User: The target is the bacterial ribonuclease VapC: MARAVSSPLSRQALFVDTAGWMAMADAADPAHQASRRERDLCLEGGGNLVSTDYVIDETLTLIRVRLGLRAAAEWWAQIDASFRIRWERIDASRAEKARTRFFEWTDKDFSFTDCTSFVVMQELGLAKALTTDRHFSQAGFETVPRVPDRRRQYSLGE
The starting design is a 90-residue minibinder: EKWKKAVEKAKKVEDEEDFFSLLDALEGLDEKELKKLANNREFRELFRKYIDKFDIDEAEVFEESKKKGTFITWLEFLKLMRKWYRKRRR

In silico complex, binder last:
Amino acid sequence: MARAVSSPLSRQALFVDTAGWMAMADAADPAHQASRRERDLCLEGGGNLVSTDYVIDETLTLIRVRLGLRAAAEWWAQIDASFRIRWERIDASRAEKARTRFFEWTDKDFSFTDCTSFVVMQELGLAKALTTDRHFSQAGFETVPRVPDRRRQYSLGE
Amino acid sequence: EKWKKAVEKAKKVEDEEDFFSLLDALEGLDEKELKKLANNREFRELFRKYIDKFDIDEAEVFEESKKKGTFITWLEFLKLMRKWYRKRRR
């Protein structure tokens, strides 16, 4: 059992971004098995997955585009029903903080959704994200899985 | 409906005694009512808040399940909470 340090959830929880959800959903993704292993380790240890409404909306759309409507429906049904996924809402306050960071980071290519995720992670004291995207480590967060071949995300998605 | 009364009760929880009173109320719900409660988003938000506020050890609750390390639905979780509470109440 993981223990909370700054909030009841922080040490047990694993933030999942769009790239992480896609890696777990798409069997052709090079990080598929490693990402699902990290998810399973978190859940087996008593932790929960954390994501935001912005990430979930983005992921739902991307699954439909890349894997089809049926895959999107199946993914949504699992996510919506699950106790093990905590949805964090991007309210007006979080959105404003994210906009400030988005425009202040002139030397980083973070998406607005990334910035909302960073705000949530900082507010909740989450240190670790399940992602294949380099942006989270650039923002100072630990990332899993440790996938040697992140070149697809790194060279394409920046 | 009993599940709607449980939602209203959840809105009024202030201390741990109130939370245990809410858990008692869940015992009175049949499968159909519990499923409706488990699908109510407002109840989900409140219940999570109380689990955090009252330091409920989720790992202990999950030990009532054979499916550790997989997704557990809200309905399954509420059933586990009732099982966990029954042991604590005695």
């Amino acid at each position: 059992m993981a223990r909370a340090v700054s909030s009841p959830l922080s040490r047990q929880a694993l933030f999942v971004d769009t790239a992480g959800w896609m890696a777990m959903a798409d069997a052709a993704d090079p990080a598929h098995q490693a990402s699902r292993r990290e998810r399973d380790l978190c859940l087996e240890g008593g932790g929960n997955l954390v994501s935001t409404d912005y990430v979930i909306d983005e992921t739902l759309t991307l699954i439909r585009v890349r894997l089809g409507l049926r895959a999107a429906a199946e993914w949504w049904a699992q996510i919506d029903a699950s106790f093990r996924i905590r949805w964090e809402r991007i309210d007006a306050s979080r959105a404003e903080k994210a906009r400030t960071r988005f425009f202040e980071w002139t030397d980083k290519d973070f998406s607005f959704t990334d910035c909302t995720s960073f705000v949530v992670m900082q507010e909740l004291g989450l240190a670790k994200a399940l992602t294949t995207d380099r942006h989270f480590s650039q923002a100072g967060f630990e990332t899993v899985p440790r996938v040697p071949d992140r070149r697809r995300q790194y060279s394409l998605g920046e | 409906e009993k599940w709607k009364k449980a939602v209203e009760k959840a809105k009024k929880v202030e201390d741990e005694e109130d939370f245990f009173s809410l858990l008692d109320a869940l015992e009175g719900l049949d499968e159909k009512e519990l499923k409706k409660l488990a699908n109510n988003r407002e109840f989900r938000e409140l219940f999570r808040k109380y689990i955090d506020k009252f330091d409920i050890d989720e790992a202990e609750v999950f030990e009532e399940s054979k499916k550790k390390g997989t997704f557990i639905t809200w309905l399954e979780f509420l059933k586990l909470m009732r099982k966990w509470y029954r042991k604590r109440r005695r």
Where do they meet?

Model: The site centres on target F83, a loop residue surrounded by binder R48, I51, E58, F62, W74 and F77. Nearby, binder R41 and D52 form salt bridges with target D80 and R86 respectively, and binder F71 rests on a patch including target L43 and L49. All structures and outcomes here are predictions from a model, untested by experiment.

User: What happens with R44->D, R48->Q and A59->V in the binder?

Model: This variant ranks far lower than the start, which remains the baseline. The two helix 4 arginines originally hydrogen-bond to the backbone of target D80 and F83, while binder A59 has no steady contact. The variant cannot be placed reliably. An aspartate near target D80 may be repelled, but no substitution is isolated.

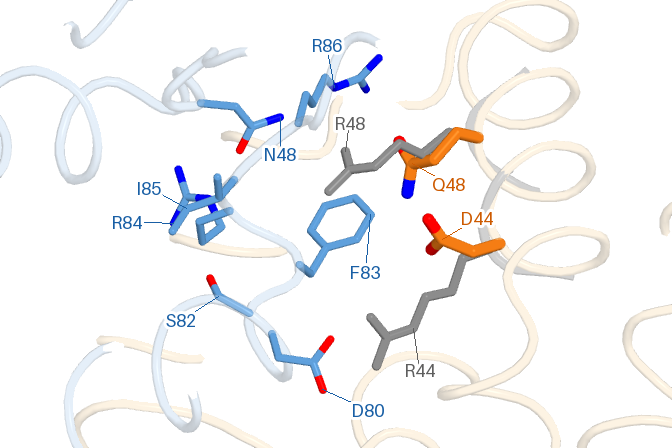
R48->Q and R44->D are laid onto the starting pose near target D80, F83 and R86, with old side chains gray, new ones orange and target residues blue. Each close-up shows one of several predicted models, with close polar atoms joined by dashes; the text goes by what most predictions agree on, which may be fewer bonds.

User: And A59->Q with I72->L?

Model: The pair ranks higher and becomes the baseline. On helix 5, Q59 now brushes target Q12, G45 and G46. In the following loop, L72 keeps isoleucine's backbone hydrogen bond with target F83 and its packing against R84. Binder F62 gains contact with target G46, and binder K68 a backbone hydrogen bond to target R84, though binder F71 leaves target S82. Either substitution could be responsible.

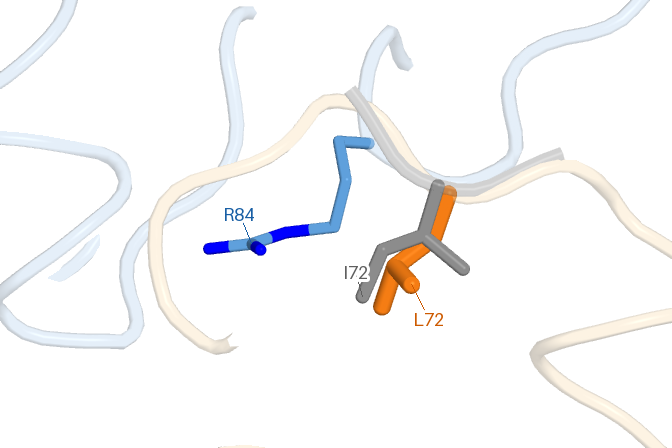
I72->L is shown beside target R84.

User: What about E58->D, F62->K and W74->R?

Model: By the model, binding is far less likely. In the baseline, all three residues, from helices 5 and 6, lie against target F83, and E58 hydrogen-bonds to target N48. No dependable pose emerges for the variant. Replacing aromatic rings with charges plausibly spoils the nonpolar enclosure around that phenylalanine.

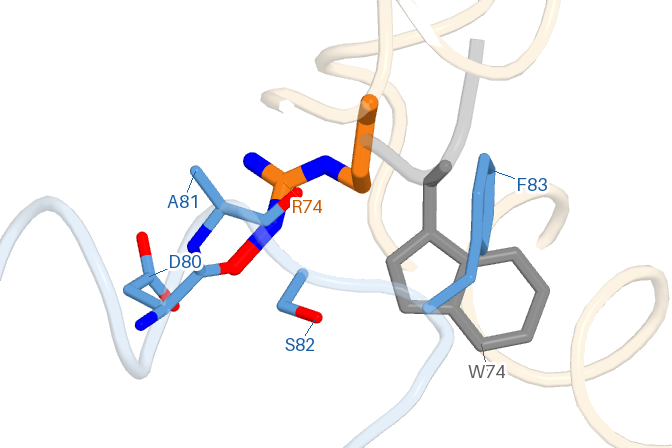
W74->R appears with target D80, A81, S82 and F83.

User: How do R48->M and D52->L fare?

Model: They rank far lower than the baseline. Binder R48 normally packs against target F83 and hydrogen-bonds to its backbone, while D52, a helical turn away, pairs with target R86. Neither replacement can supply those polar interactions, which may be why the variant's placement is uncertain.

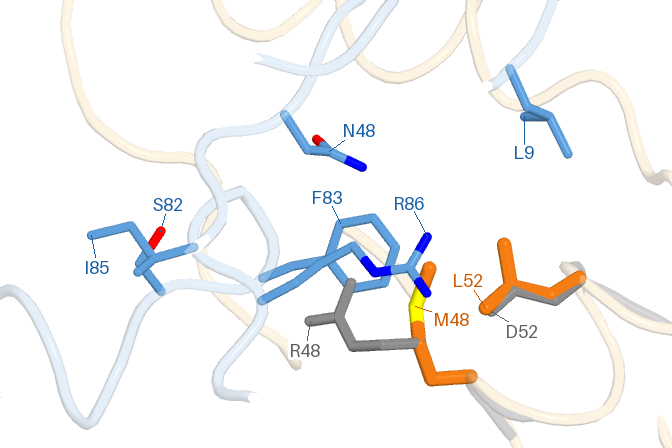
R48->M and D52->L are overlaid on the baseline pose near target F83 and R86.

User: And R48->S with D52->E?

Model: This variant also ranks far lower. E52 preserves the salt bridge to target R86, but the short S48 only grazes target F83 and loses the hydrogen bond. Binder I51, E58 and K68 lose interactions too. Removing arginine seems the likelier cause, although the longer acid may contribute.

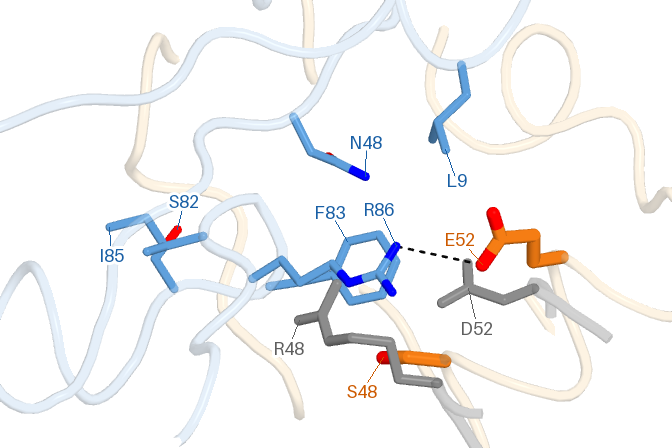
R48->S and D52->E are drawn with target N48, F83 and R86.

User: What do F20->E, K67->N and T70->F do?

Model: They make binding more likely, by the model, and all carry forward into the baseline. Loop residue T70 offers just a backbone hydrogen bond to target R84. F70 bonds to target S82 instead and lays its ring against W21, R39, L43, L49 and I85, a largely hydrophobic patch. The pose shifts: binder F71 gives up target R39 and L43, while binder E58 gains a salt bridge to target R86 and binder Q59 a hydrogen bond to target G46. Binder positions 20 and 67 have no steady contact before or after, so F70 is the plausible contributor, though it is not isolated.

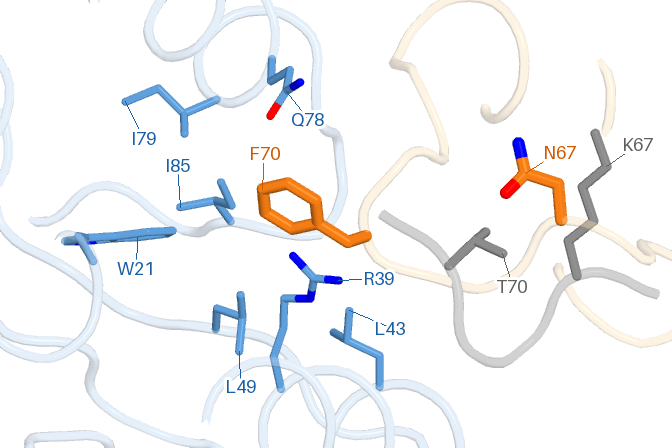
T70->F and K67->N are shown with target W21, R39, L43, L49 and I85.

User: What about R44->K alone?

Model: It ranks higher, so K44 joins the baseline. Like arginine, lysine makes a salt bridge with target D80 and a hydrogen bond to its backbone. The contacts do not explain the gain.

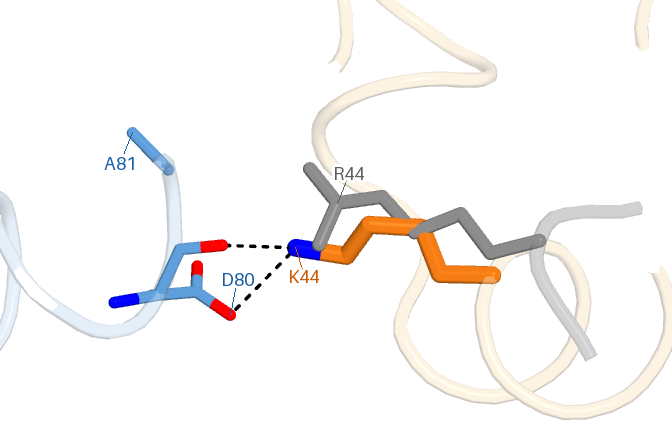
R44->K sits beside target D80 and A81.

User: How about D52->N and F77->I?

Model: That variant ranks lower than the baseline. Neutral N52 loses the salt bridge and scarcely reaches target R86. On helix 6, I77 still meets target F83, but binder L72 no longer packs there, and binder K68 loses its hydrogen bond. Either the missing charge or the missing ring could matter.

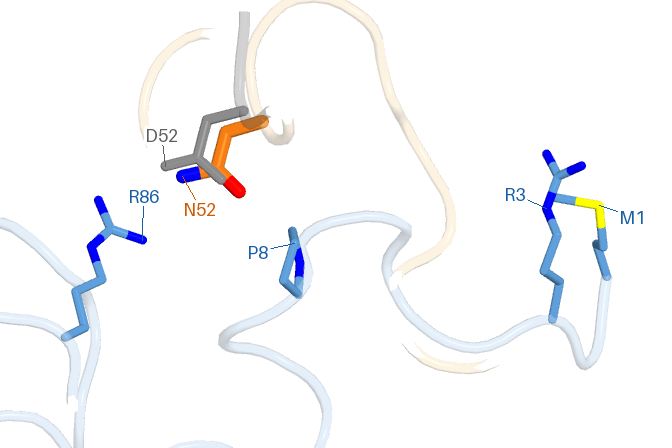
D52->N is drawn with target R3, P8 and R86.

User: And R48->Y, F62->L and F77->L?

Model: The model makes this variant far less likely to bind. Y48 keeps the hydrogen bond to the backbone of target F83 and adds one to I85, and binder L77 still touches target F83. L62, however, loses phenylalanine's packing against target F83 and R84. That loss may outweigh the new contacts, though the three effects are entangled.

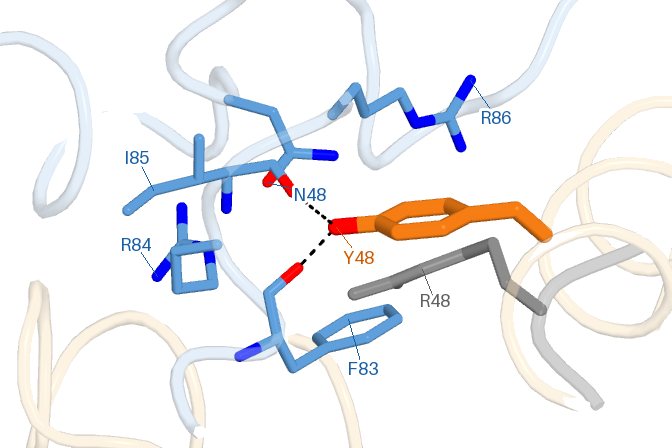
R48->Y appears with target F83, I85 and R86.

User: What comes of R41->L with F70->Q?

Model: It ranks far lower. On helix 4, L41 loses arginine's salt bridge to target D80 and its contact with W87. Polar Q70 merely skims target L43 and R84. The pose shifts and binder F71 moves onto the hydrophobic patch, apparently without making up for these losses.

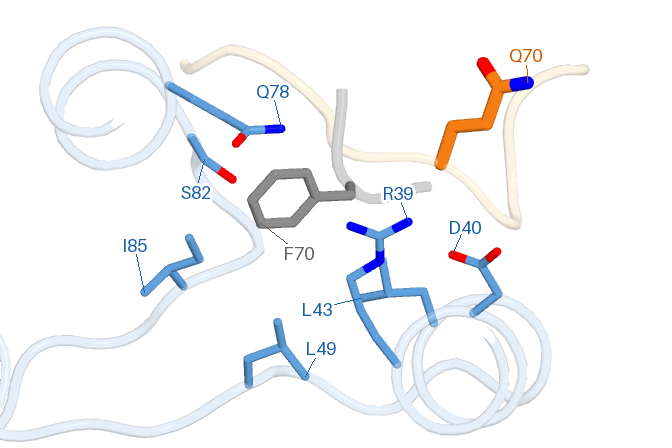
F70->Q is shown among target R39, L43, L49 and I85.

User: And F62->Q by itself?

Model: Binding becomes far less likely, by the model. Glutamine makes no lasting contact where the ring lies against target F83 and R84, and binder K68 loses its hydrogen bond to the latter. This substitution isolates position 62, suggesting that its broad nonpolar face is an important support.

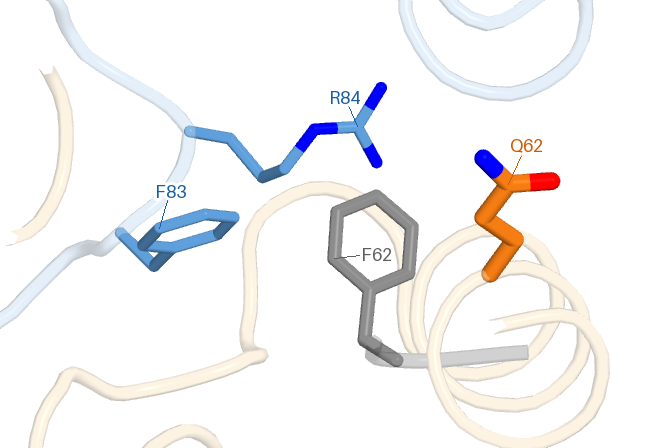
F62->Q is pictured beside target F83 and R84.

User: What about R41->M, I51->L and L72->W?

Model: Together they rank far lower than the baseline. M41 touches target W76 and W87 but cannot pair with D80, while binder L51 still meets target F83. W72 retains the backbone hydrogen bond but loses leucine's packing against target F83 and R84. The pose shifts, and binder F70 slips off target W21 and L49. Tryptophan may be too bulky here, though the lost charge is another candidate.

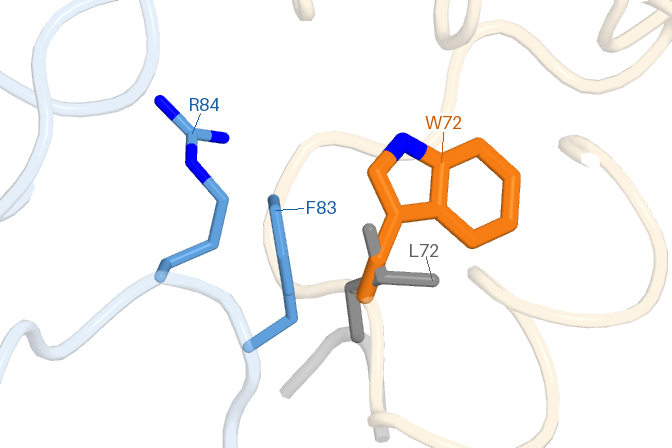
L72->W is displayed with target F83 and R84.

User: How do E45->N, D52->A and F70->P compare?

Model: They rank far lower. Binder N45 and A52 lose the salt bridges to target R89 and R86 respectively. In a shifted pose, P70 reaches only target L43 and lacks the backbone hydrogen bond to S82. Both charge pairing and hydrophobic coverage shrink, so the cause may be shared.

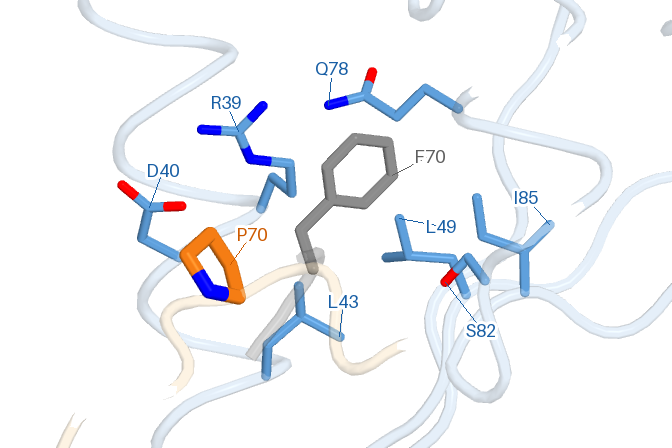
F70->P is drawn near target L43, L49 and S82.

User: And D52->A, E58->D and F70->A?

Model: This variant is far less likely to bind, according to the model. A52 loses the pairing with target R86, and the shorter D58 loses the hydrogen bond to target N48. A70 keeps its backbone bond to target S82 but none of the ring's packing, and binder F62 separates from target F83. The smaller side chains probably leave too much of the site unengaged.

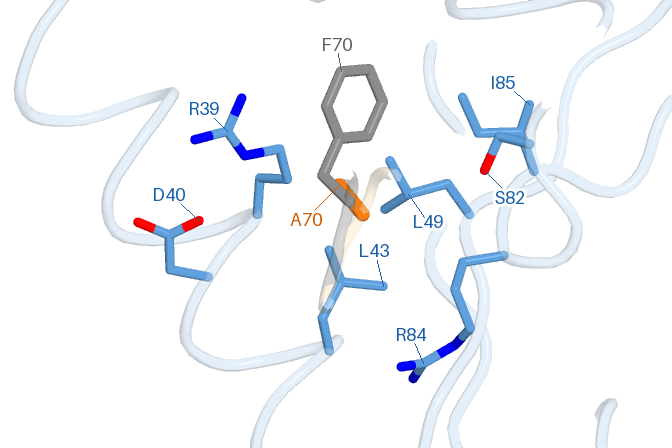
F70->A appears with target L43, L49, S82 and I85.

User: What about D52->Q with F77->M?

Model: The pair ranks far lower than the baseline. Q52 trades the salt bridge for a glancing contact with target R86, M77 still lies against target F83, and binder K68 loses its hydrogen bond. Lost charge pairing is a reasonable explanation, but position 52 never changes alone.

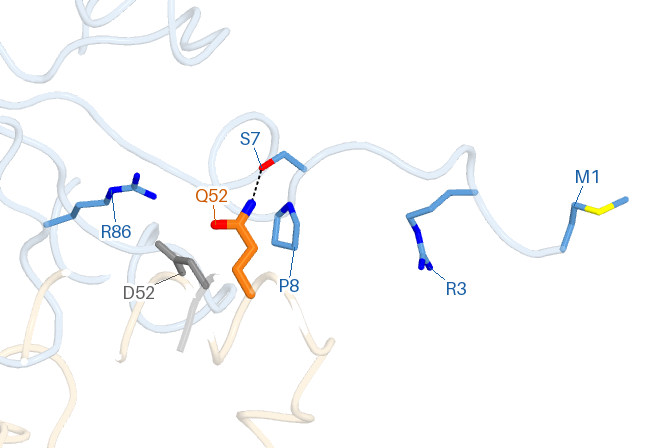
D52->Q is shown with target R3, P8 and R86.

User: Which design is best overall, and what does this target want?

Model: The best carries F20->E, R44->K, A59->Q, K67->N, T70->F and I72->L, and ranks far higher than the start, with a confidently predicted interface: EKWKKAVEKAKKVEDEEDFESLLDALEGLDEKELKKLANNREFKELFRKYIDKFDIDEQEVFEESKNKGFFLTWLEFLKLMRKWYRKRRR

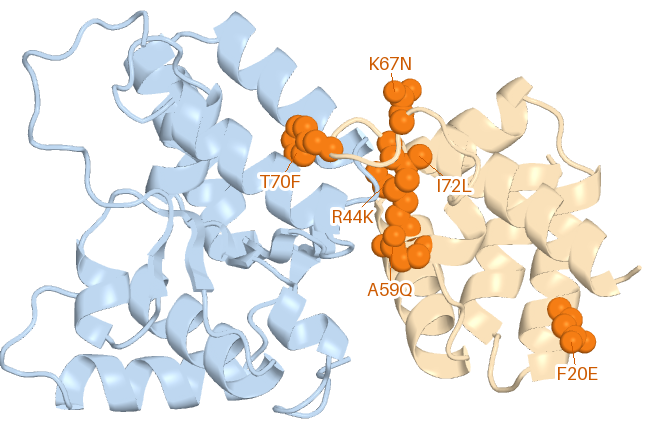
The whole final complex shows the target in pale blue, the binder in pale orange and the substituted side chains as orange spheres.

The predictions favor enclosing target F83 with binder I51, F62, L72, W74 and F77, with the clearest evidence for phenylalanine at 62. They also favor an aromatic ring at binder position 70, covering the patch around target L43 and L49, and backbone hydrogen bonds from binder residues 68, 70, 72 and 74.

Around that core, they favor complementary charges: binder R41 and K44 for target D80, binder E45 for target R89, and binder D52 for target R86. Long polar side chains at binder R48, E58 and Q59 reach the target's F83 backbone, N48 and G46 backbone respectively.

They disfavor replacing the core rings with small or polar side chains, removing the salt bridges, replacing R48 and placing tryptophan at 72. Most of these preferences come from combined substitutions, so the overall pattern is firmer than any one residue's share.